The target is a YkgJ family cysteine cluster protein from Euryarchaeota.

Target sequence: MYLSPLNLIPWKKIESWACVHCGKCCSSYDIPVTFEEEERLKKYGNVFKKAKIGLYLRKKKGKCVFWRKNRGCTIYAERPKACRSYPFYVRKEGEEDAYFDGFFIYIDAECRGINKGDPNSLLQWIKYAIEIKNS

Starting antibody Fv, numbered sequentially along each chain: VH: EVQLVQSGAEVKKPGSSVKVSCKASGYTFDFNAMHWVRQAPGQGLEWIGYIFPYRGTIKYAQKFQGRVTLTSDKSTSTAYMELSSLRSEDTAVYYCARNLDFTGSFGVWGQGTTVTVSS VL: DIQMTQSPSSLSASVGDRVTITCRASEHIESLFSWYQQKPGKVPKLLIYNAFILLEGVPSRFSGSGSGTDFTLTISSLQPEDVATYYCQHDYRTPLTFGQGTRLEIK

Folding the sequences together gives this model.
Amino acid sequence: MYLSPLNLIPWKKIESWACVHCGKCCSSYDIPVTFEEEERLKKYGNVFKKAKIGLYLRKKKGKCVFWRKNRGCTIYAERPKACRSYPFYVRKEGEEDAYFDGFFIYIDAECRGINKGDPNSLLQWIKYAIEIKNS
Amino acid sequence: EVQLVQSGAEVKKPGSSVKVSCKASGYTFDFNAMHWVRQAPGQGLEWIGYIFPYRGTIKYAQKFQGRVTLTSDKSTSTAYMELSSLRSEDTAVYYCARNLDFTGSFGVWGQGTTVTVSS
Amino acid sequence: DIQMTQSPSSLSASVGDRVTITCRASEHIESLFSWYQQKPGKVPKLLIYNAFILLEGVPSRFSGSGSGTDFTLTISSLQPEDVATYYCQHDYRTPLTFGQGTRLEIK
């Protein structure tokens, strides 16, 4: 469940992207968890929230249970698919400015990582998001 | 294995131009930006700019705007840096560099091209 | 543009000493930050990226820390082969800029 509507822009509209570990997405979005991810993460204890449709990471004081100020995500390497692919949204239809390799790639304009990092990294992150979608 | 091989040393007179090449291998040339960095004798590293062939984008540091031209040739996997109106303070080693994947950190460097500007 | 200021400009230390070099960014750059080593007559070599991740093959005596504006490179026990100039760099946004360098020598 989002606090505000997604503002998606085509990937060709930005120069670069890198995660800046700000935690904004950890507070702004409900993070869905797959069955595999539940099995992998249940070792951390009471970290899930059951909703009408599926399972989500629990929030503490409005932020993801795994997020810590001045540390970022405490499970960064083990993040759910939803977190690993964010801010990229992979579609099968879209605008010409979103086209890449048979897919249409959109980016959440609210992500603070937009136009951060080296321009080379953007295509690498897009390919990673496509890979996650197909897994 | 990613490799960057640069053209040989150049001696130039003030007011002339120099064109340094950087031939890349071991990766898909178009899908990576190529950065250029220089180092004057006894001095630090100075970023010049980048060219990104796939997107067709080029950026220059403000100091070099108007004097530097970055180009590339997809068919030979070669990037070029041309610096015009040379001055003695342009005497430096010029490097091409490529980012470590998923970062803006320069993981692979060319061997460097020494450009000497003297009368 | 983001300026990177290193301290000290140079230092001498004995083999086995703990050495610390700092770098300050003129704005908050999170952890988008790298350290390089350049030995005399050689090309620069990446040591650390994302402020704290050692590149494969870099000796474990090297470490990086910091985020935001203040960053530190530490050599836990200085070795003779660590004689070099060290540079910091940010990759927060273009233009990508380097610190002015820190020359490290053995006493």

Every structure and outcome here is a computed prediction, and none is a laboratory measurement.

The first variant changes heavy-chain Phe102 to Tyr and light-chain Glu30 to Lys, and ranks worse than the starting design. Phe102, in CDR-H3, packs against target Gln124 and Trp125, while Glu30, in CDR-L1, lies against target Val20. The added hydroxyl or the reversed charge could be responsible, but the variant has no reliable pose to tell which. The starting design remains the incumbent.

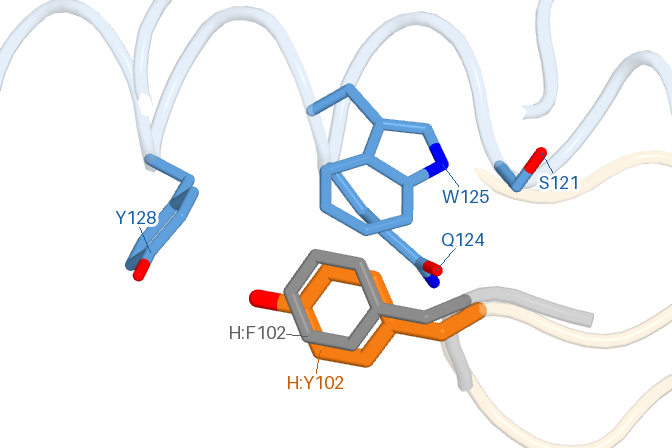
Heavy-chain Phe102 to Tyr, with the old side chain gray, the new one orange, and target Ser121, Gln124, Trp125 and Tyr128 blue. Here and below, any dashes link polar atoms that lie close in one sampled model; a bond that most other predictions lack is treated as absent in the text.

Heavy-chain Phe52 to Trp with heavy-chain Asp101 to Glu is expected to give a weaker binder. Phe52, in CDR-H2, rests on target Pro119, Asn120 and Leu123, and Asp101 hydrogen-bonds to target Gln124. Both replacements are larger and may overfill their sites, though the new placement is uncertain.

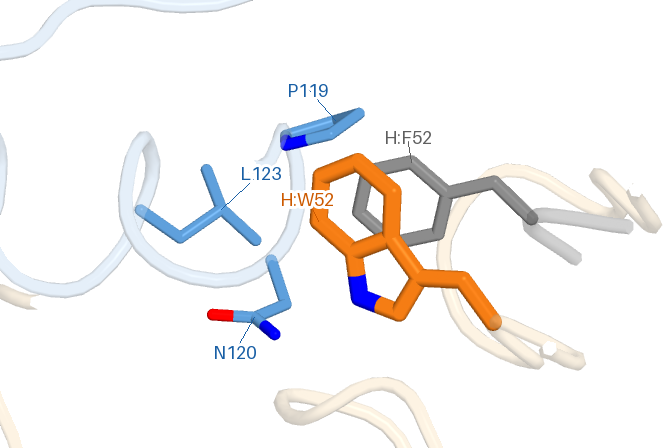
Heavy-chain Phe52 to Trp beside target Pro119, Asn120 and Leu123.

Light-chain Tyr92 to Arg, made alone, is predicted to be deleterious. This CDR-L3 tyrosine packs on target Lys116 and forms a backbone-to-backbone hydrogen bond with target Gly117. The variant cannot be docked confidently, but trading a ring for a positive charge beside a lysine is plausibly unfavorable.

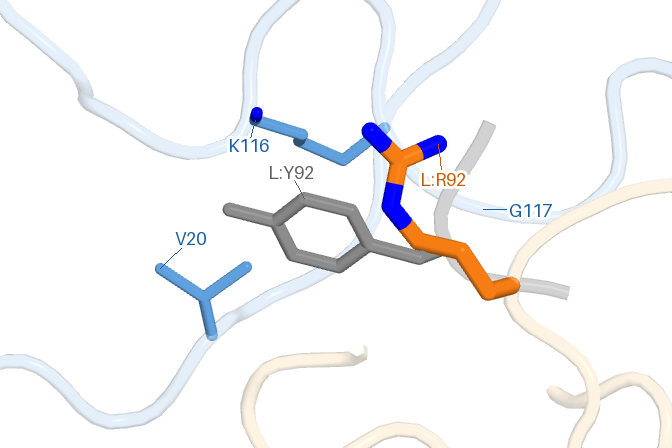
Light-chain Tyr92 to Arg near target Val20, Lys116 and Gly117.

Changing heavy-chain Asn32 to Tyr and heavy-chain Asp101 to Trp ranks worse. The original small polar residues hydrogen-bond to target Asn120 and Gln124, respectively. Bulky rings probably cannot reproduce those bonds, although no dependable structure emerges to confirm it.

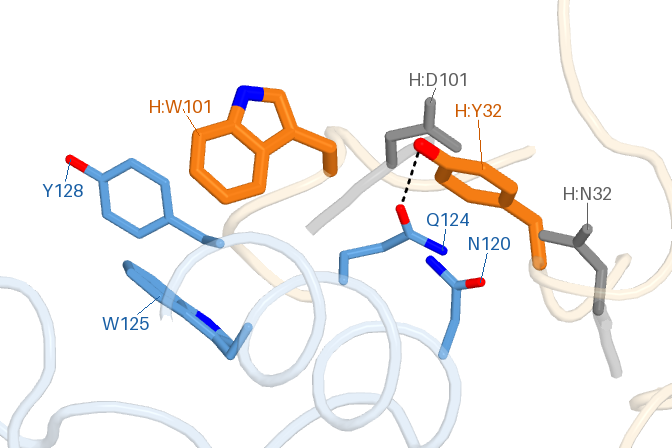
Heavy-chain Asn32 to Tyr and Asp101 to Trp with target Asn120, Gln124, Trp125 and Tyr128.

With light-chain Ser31 to Phe, the design is expected to be a stronger binder and becomes the incumbent. The CDR-L1 serine makes no consistent contact, whereas the phenylalanine packs against target His21, Asn70 and Arg71. The ring likely helps by covering loop surface that serine cannot reach.

Elsewhere, light-chain Phe52 now meets target Arg71, heavy-chain Ala33 meets target Asn120, and heavy-chain Asn99 hydrogen-bonds to target Gln124. Heavy-chain Arg55 loses its bond to the backbone of target Lys12.

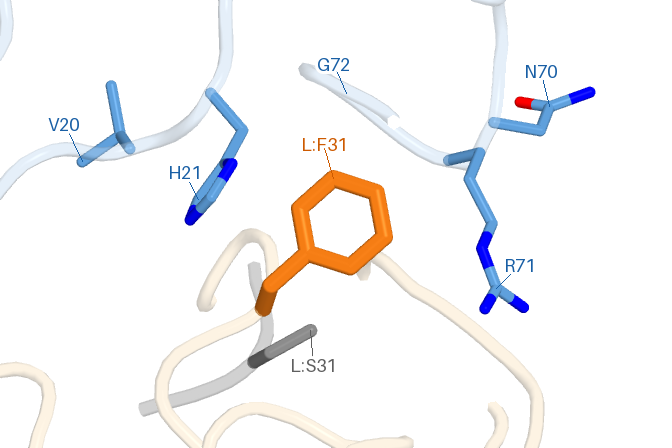
Light-chain Ser31 to Phe among target Val20, His21, Asn70, Arg71 and Gly72.

Heavy-chain Phe102 to Tyr, combined with light-chain Tyr92 to Leu, ranks far worse than the incumbent. Phe102 here packs against target Gln124, Trp125 and Tyr128, while Tyr92 covers target Lys116. Altering both aromatic contacts leaves the binding mode unresolved, and neither edit can be singled out.

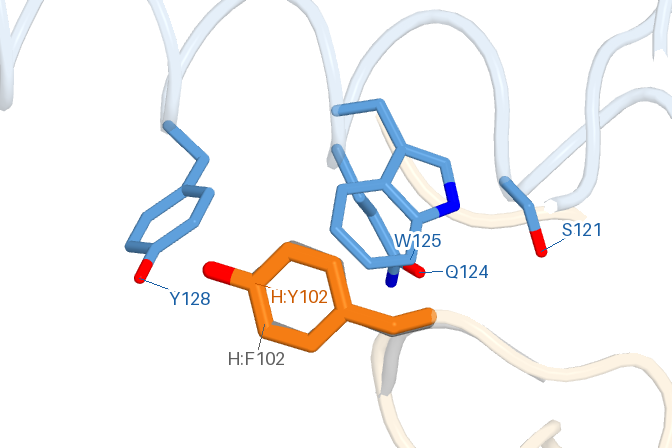
Heavy-chain Phe102 to Tyr facing target Ser121, Gln124, Trp125 and Tyr128.

Heavy-chain Tyr54 to Trp and heavy-chain Gly104 to Tyr are together predicted to be strongly deleterious. Tyr54, in CDR-H2, packs on target Phe100 and Leu123, and Gly104 only grazes target Asp118 and Ser121. No trustworthy pose results. A large ring replacing glycine could crowd the interface or distort CDR-H3, and the tryptophan may also fit poorly.

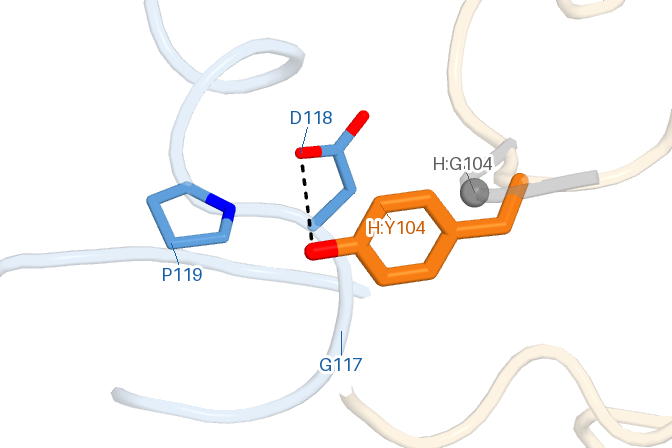
Heavy-chain Gly104 to Tyr near target Gly117, Asp118 and Pro119.

A much weaker binder is expected from heavy-chain Tyr54 to Thr with heavy-chain Phe102 to Ile. The edits remove the rings lying on target Phe100 and Leu123 and on target Trp125 and Tyr128. Shorter, branched side chains may cover these patches poorly, though the model settles on no clear arrangement.

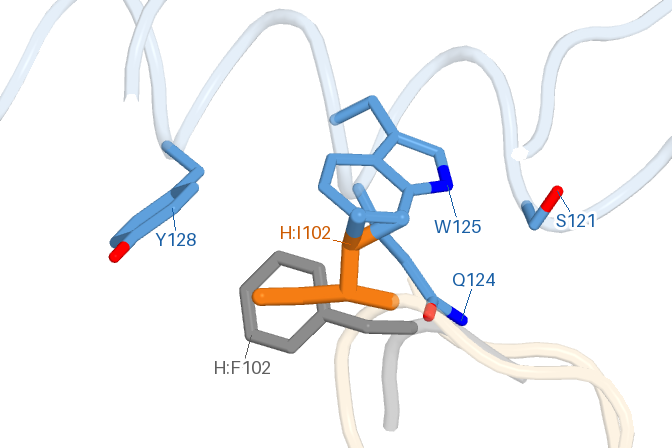
Heavy-chain Phe102 to Ile beside target Ser121, Gln124, Trp125 and Tyr128.

The variant carrying heavy-chain Phe52 to His and light-chain Leu96 to Arg ranks better and takes over as incumbent. His52 only brushes target Pro119, Asn120 and Leu123, where phenylalanine packed. In CDR-L3, Leu96 scarcely reached target Asp118, but Arg96 forms a salt bridge with it. Heavy-chain Asn99 also gains packing on that aspartate and loses its bond to target Gln124. The charge pairing is a plausible source of the gain, but neither edit is tested alone.

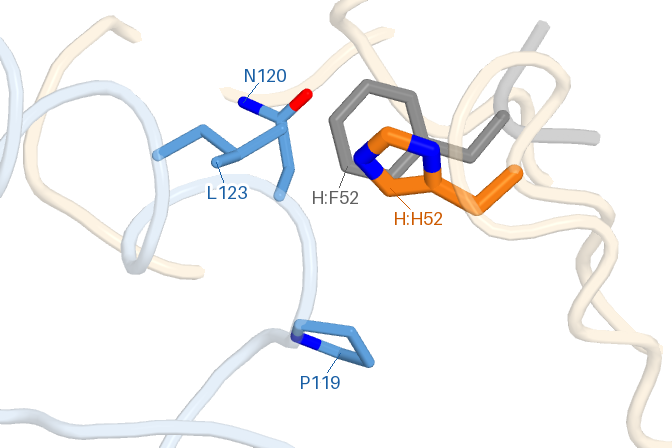
Heavy-chain Phe52 to His against target Pro119, Asn120 and Leu123.

Heavy-chain Tyr50 to Lys plus heavy-chain Asn99 to Trp is predicted to be highly deleterious. In the incumbent, Tyr50 hydrogen-bonds to target Glu15 and packs on target Pro119, while Asn99 bonds to target Asp118 and packs on it and Asn120. The new contacts cannot be assigned reliably. Lysine lacks a ring to lay against proline, and tryptophan may be too large for the polar site.

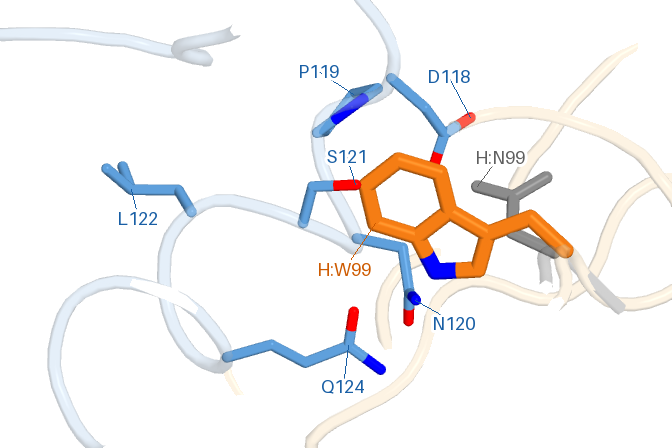
Heavy-chain Asn99 to Trp, overlaid on the earlier design's pose, with target Asp118, Pro119, Asn120, Ser121, Leu122 and Gln124.

Heavy-chain Asn99 to Asp with light-chain Leu32 to Tyr ranks far worse. Aspartate would put a negative charge where Asn99 bonds to target Asp118, and tyrosine would add bulk where Leu32 rests on target Ala18. Repulsion and crowding are both possible, but the predicted complex is too uncertain to distinguish them.

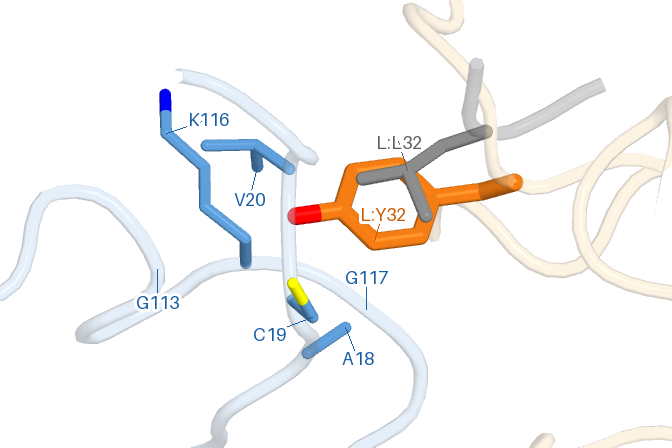
Light-chain Leu32 to Tyr near target Ala18, Cys19, Val20, Gly113, Lys116 and Gly117.

Heavy-chain Ala33 to Thr and light-chain Ile53 to Arg are jointly predicted to be beneficial, giving a new incumbent. In CDR-H1, Thr33 keeps alanine's backbone bond to target Asn120, adds hydrogen bonds to target Asp118 and Asn120, and packs on target Pro119 and Asn120. In CDR-L2, Arg53 just skims target Cys73 and Tyr76, where isoleucine had no stable contact.

Heavy-chain Asn99 loses its packing on target Asp118, and light-chain Asp91 loses its backbone bond to target Gly117. The contacts suggest that threonine's small hydroxyl-bearing side chain suits this polar site, though its contribution is not isolated.

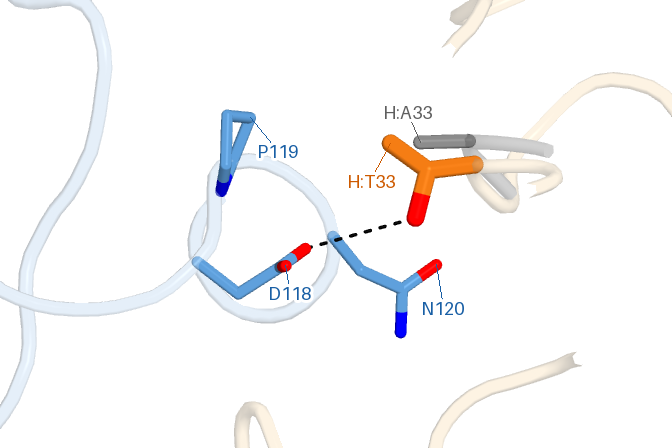
Heavy-chain Ala33 to Thr with target Asp118, Pro119 and Asn120.

Changing heavy-chain Tyr50 to Ala and light-chain Tyr92 to Phe is expected to make a far weaker binder. Phe92 preserves the contacts with target Lys116 and Gly117, but Ala50 gives up those with target Glu15 and Pro119. Heavy-chain Asn32 and Thr33 lose side-chain bonds to target Asn120, and Thr33 also leaves target Pro119.

The gains, including a salt bridge from heavy-chain Lys59 to target Glu15, do not appear to compensate. Removing Tyr50 is the likelier cause, although the paired edits leave this unproven.

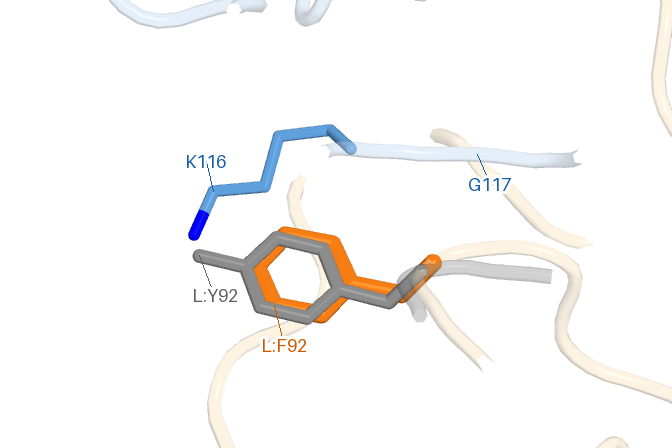
Light-chain Tyr92 to Phe beside target Lys116 and Gly117.

Heavy-chain Phe31 to Asp is predicted to be roughly neutral, and the incumbent stays. Packing against target Lys127 gives way to a salt bridge with it. The two interactions seem comparable here, perhaps because pairing charges carries a cost in displaced water.

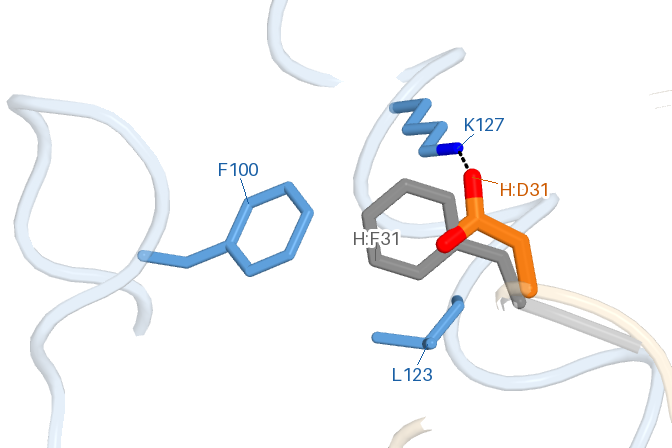
Heavy-chain Phe31 to Asp near target Phe100, Leu123 and Lys127.

The best design overall carries heavy-chain Ala33 to Thr and Phe52 to His, and light-chain Ser31 to Phe, Ile53 to Arg and Leu96 to Arg. It ranks far better than the start, and its predicted interface is moderately confident.

Final sequence: VH: EVQLVQSGAEVKKPGSSVKVSCKASGYTFDFNTMHWVRQAPGQGLEWIGYIHPYRGTIKYAQKFQGRVTLTSDKSTSTAYMELSSLRSEDTAVYYCARNLDFTGSFGVWGQGTTVTVSS VL: DIQMTQSPSSLSASVGDRVTITCRASEHIEFLFSWYQQKPGKVPKLLIYNAFRLLEGVPSRFSGSGSGTDFTLTISSLQPEDVATYYCQHDYRTPRTFGQGTRLEIK

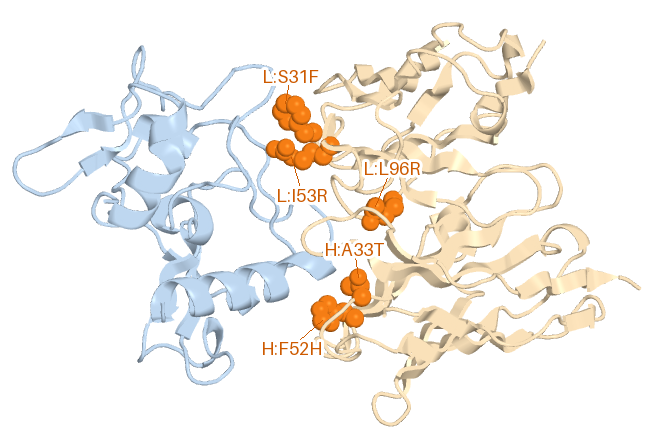
The final complex, with the target pale blue, the binder pale orange and side chains that differ from the start as orange spheres.

The predictions favor compact polar side chains around target Asp118, Asn120 and Gln124, supplied by heavy-chain Asn32, Thr33, His35, Asn99 and Asp101, with light-chain Arg96 countering the aspartate's charge. Around these, they favor rings: light-chain Phe31 on target His21, Asn70 and Arg71, light-chain Tyr92 on target Lys116, heavy-chain Tyr50 on target Glu15 and Pro119, heavy-chain Tyr54 on target Phe100 and Leu123, and heavy-chain Phe102 on target Trp125 and Tyr128. Heavy-chain position 31 accepts either phenylalanine or aspartate.

They disfavor arginine at light-chain position 92. Less certainly, since the evidence comes from paired edits, they argue against bulky residues at heavy-chain positions 32, 99, 101 and 104, a negative charge beside target Asp118, and replacing heavy-chain Tyr50, Tyr54 or Phe102.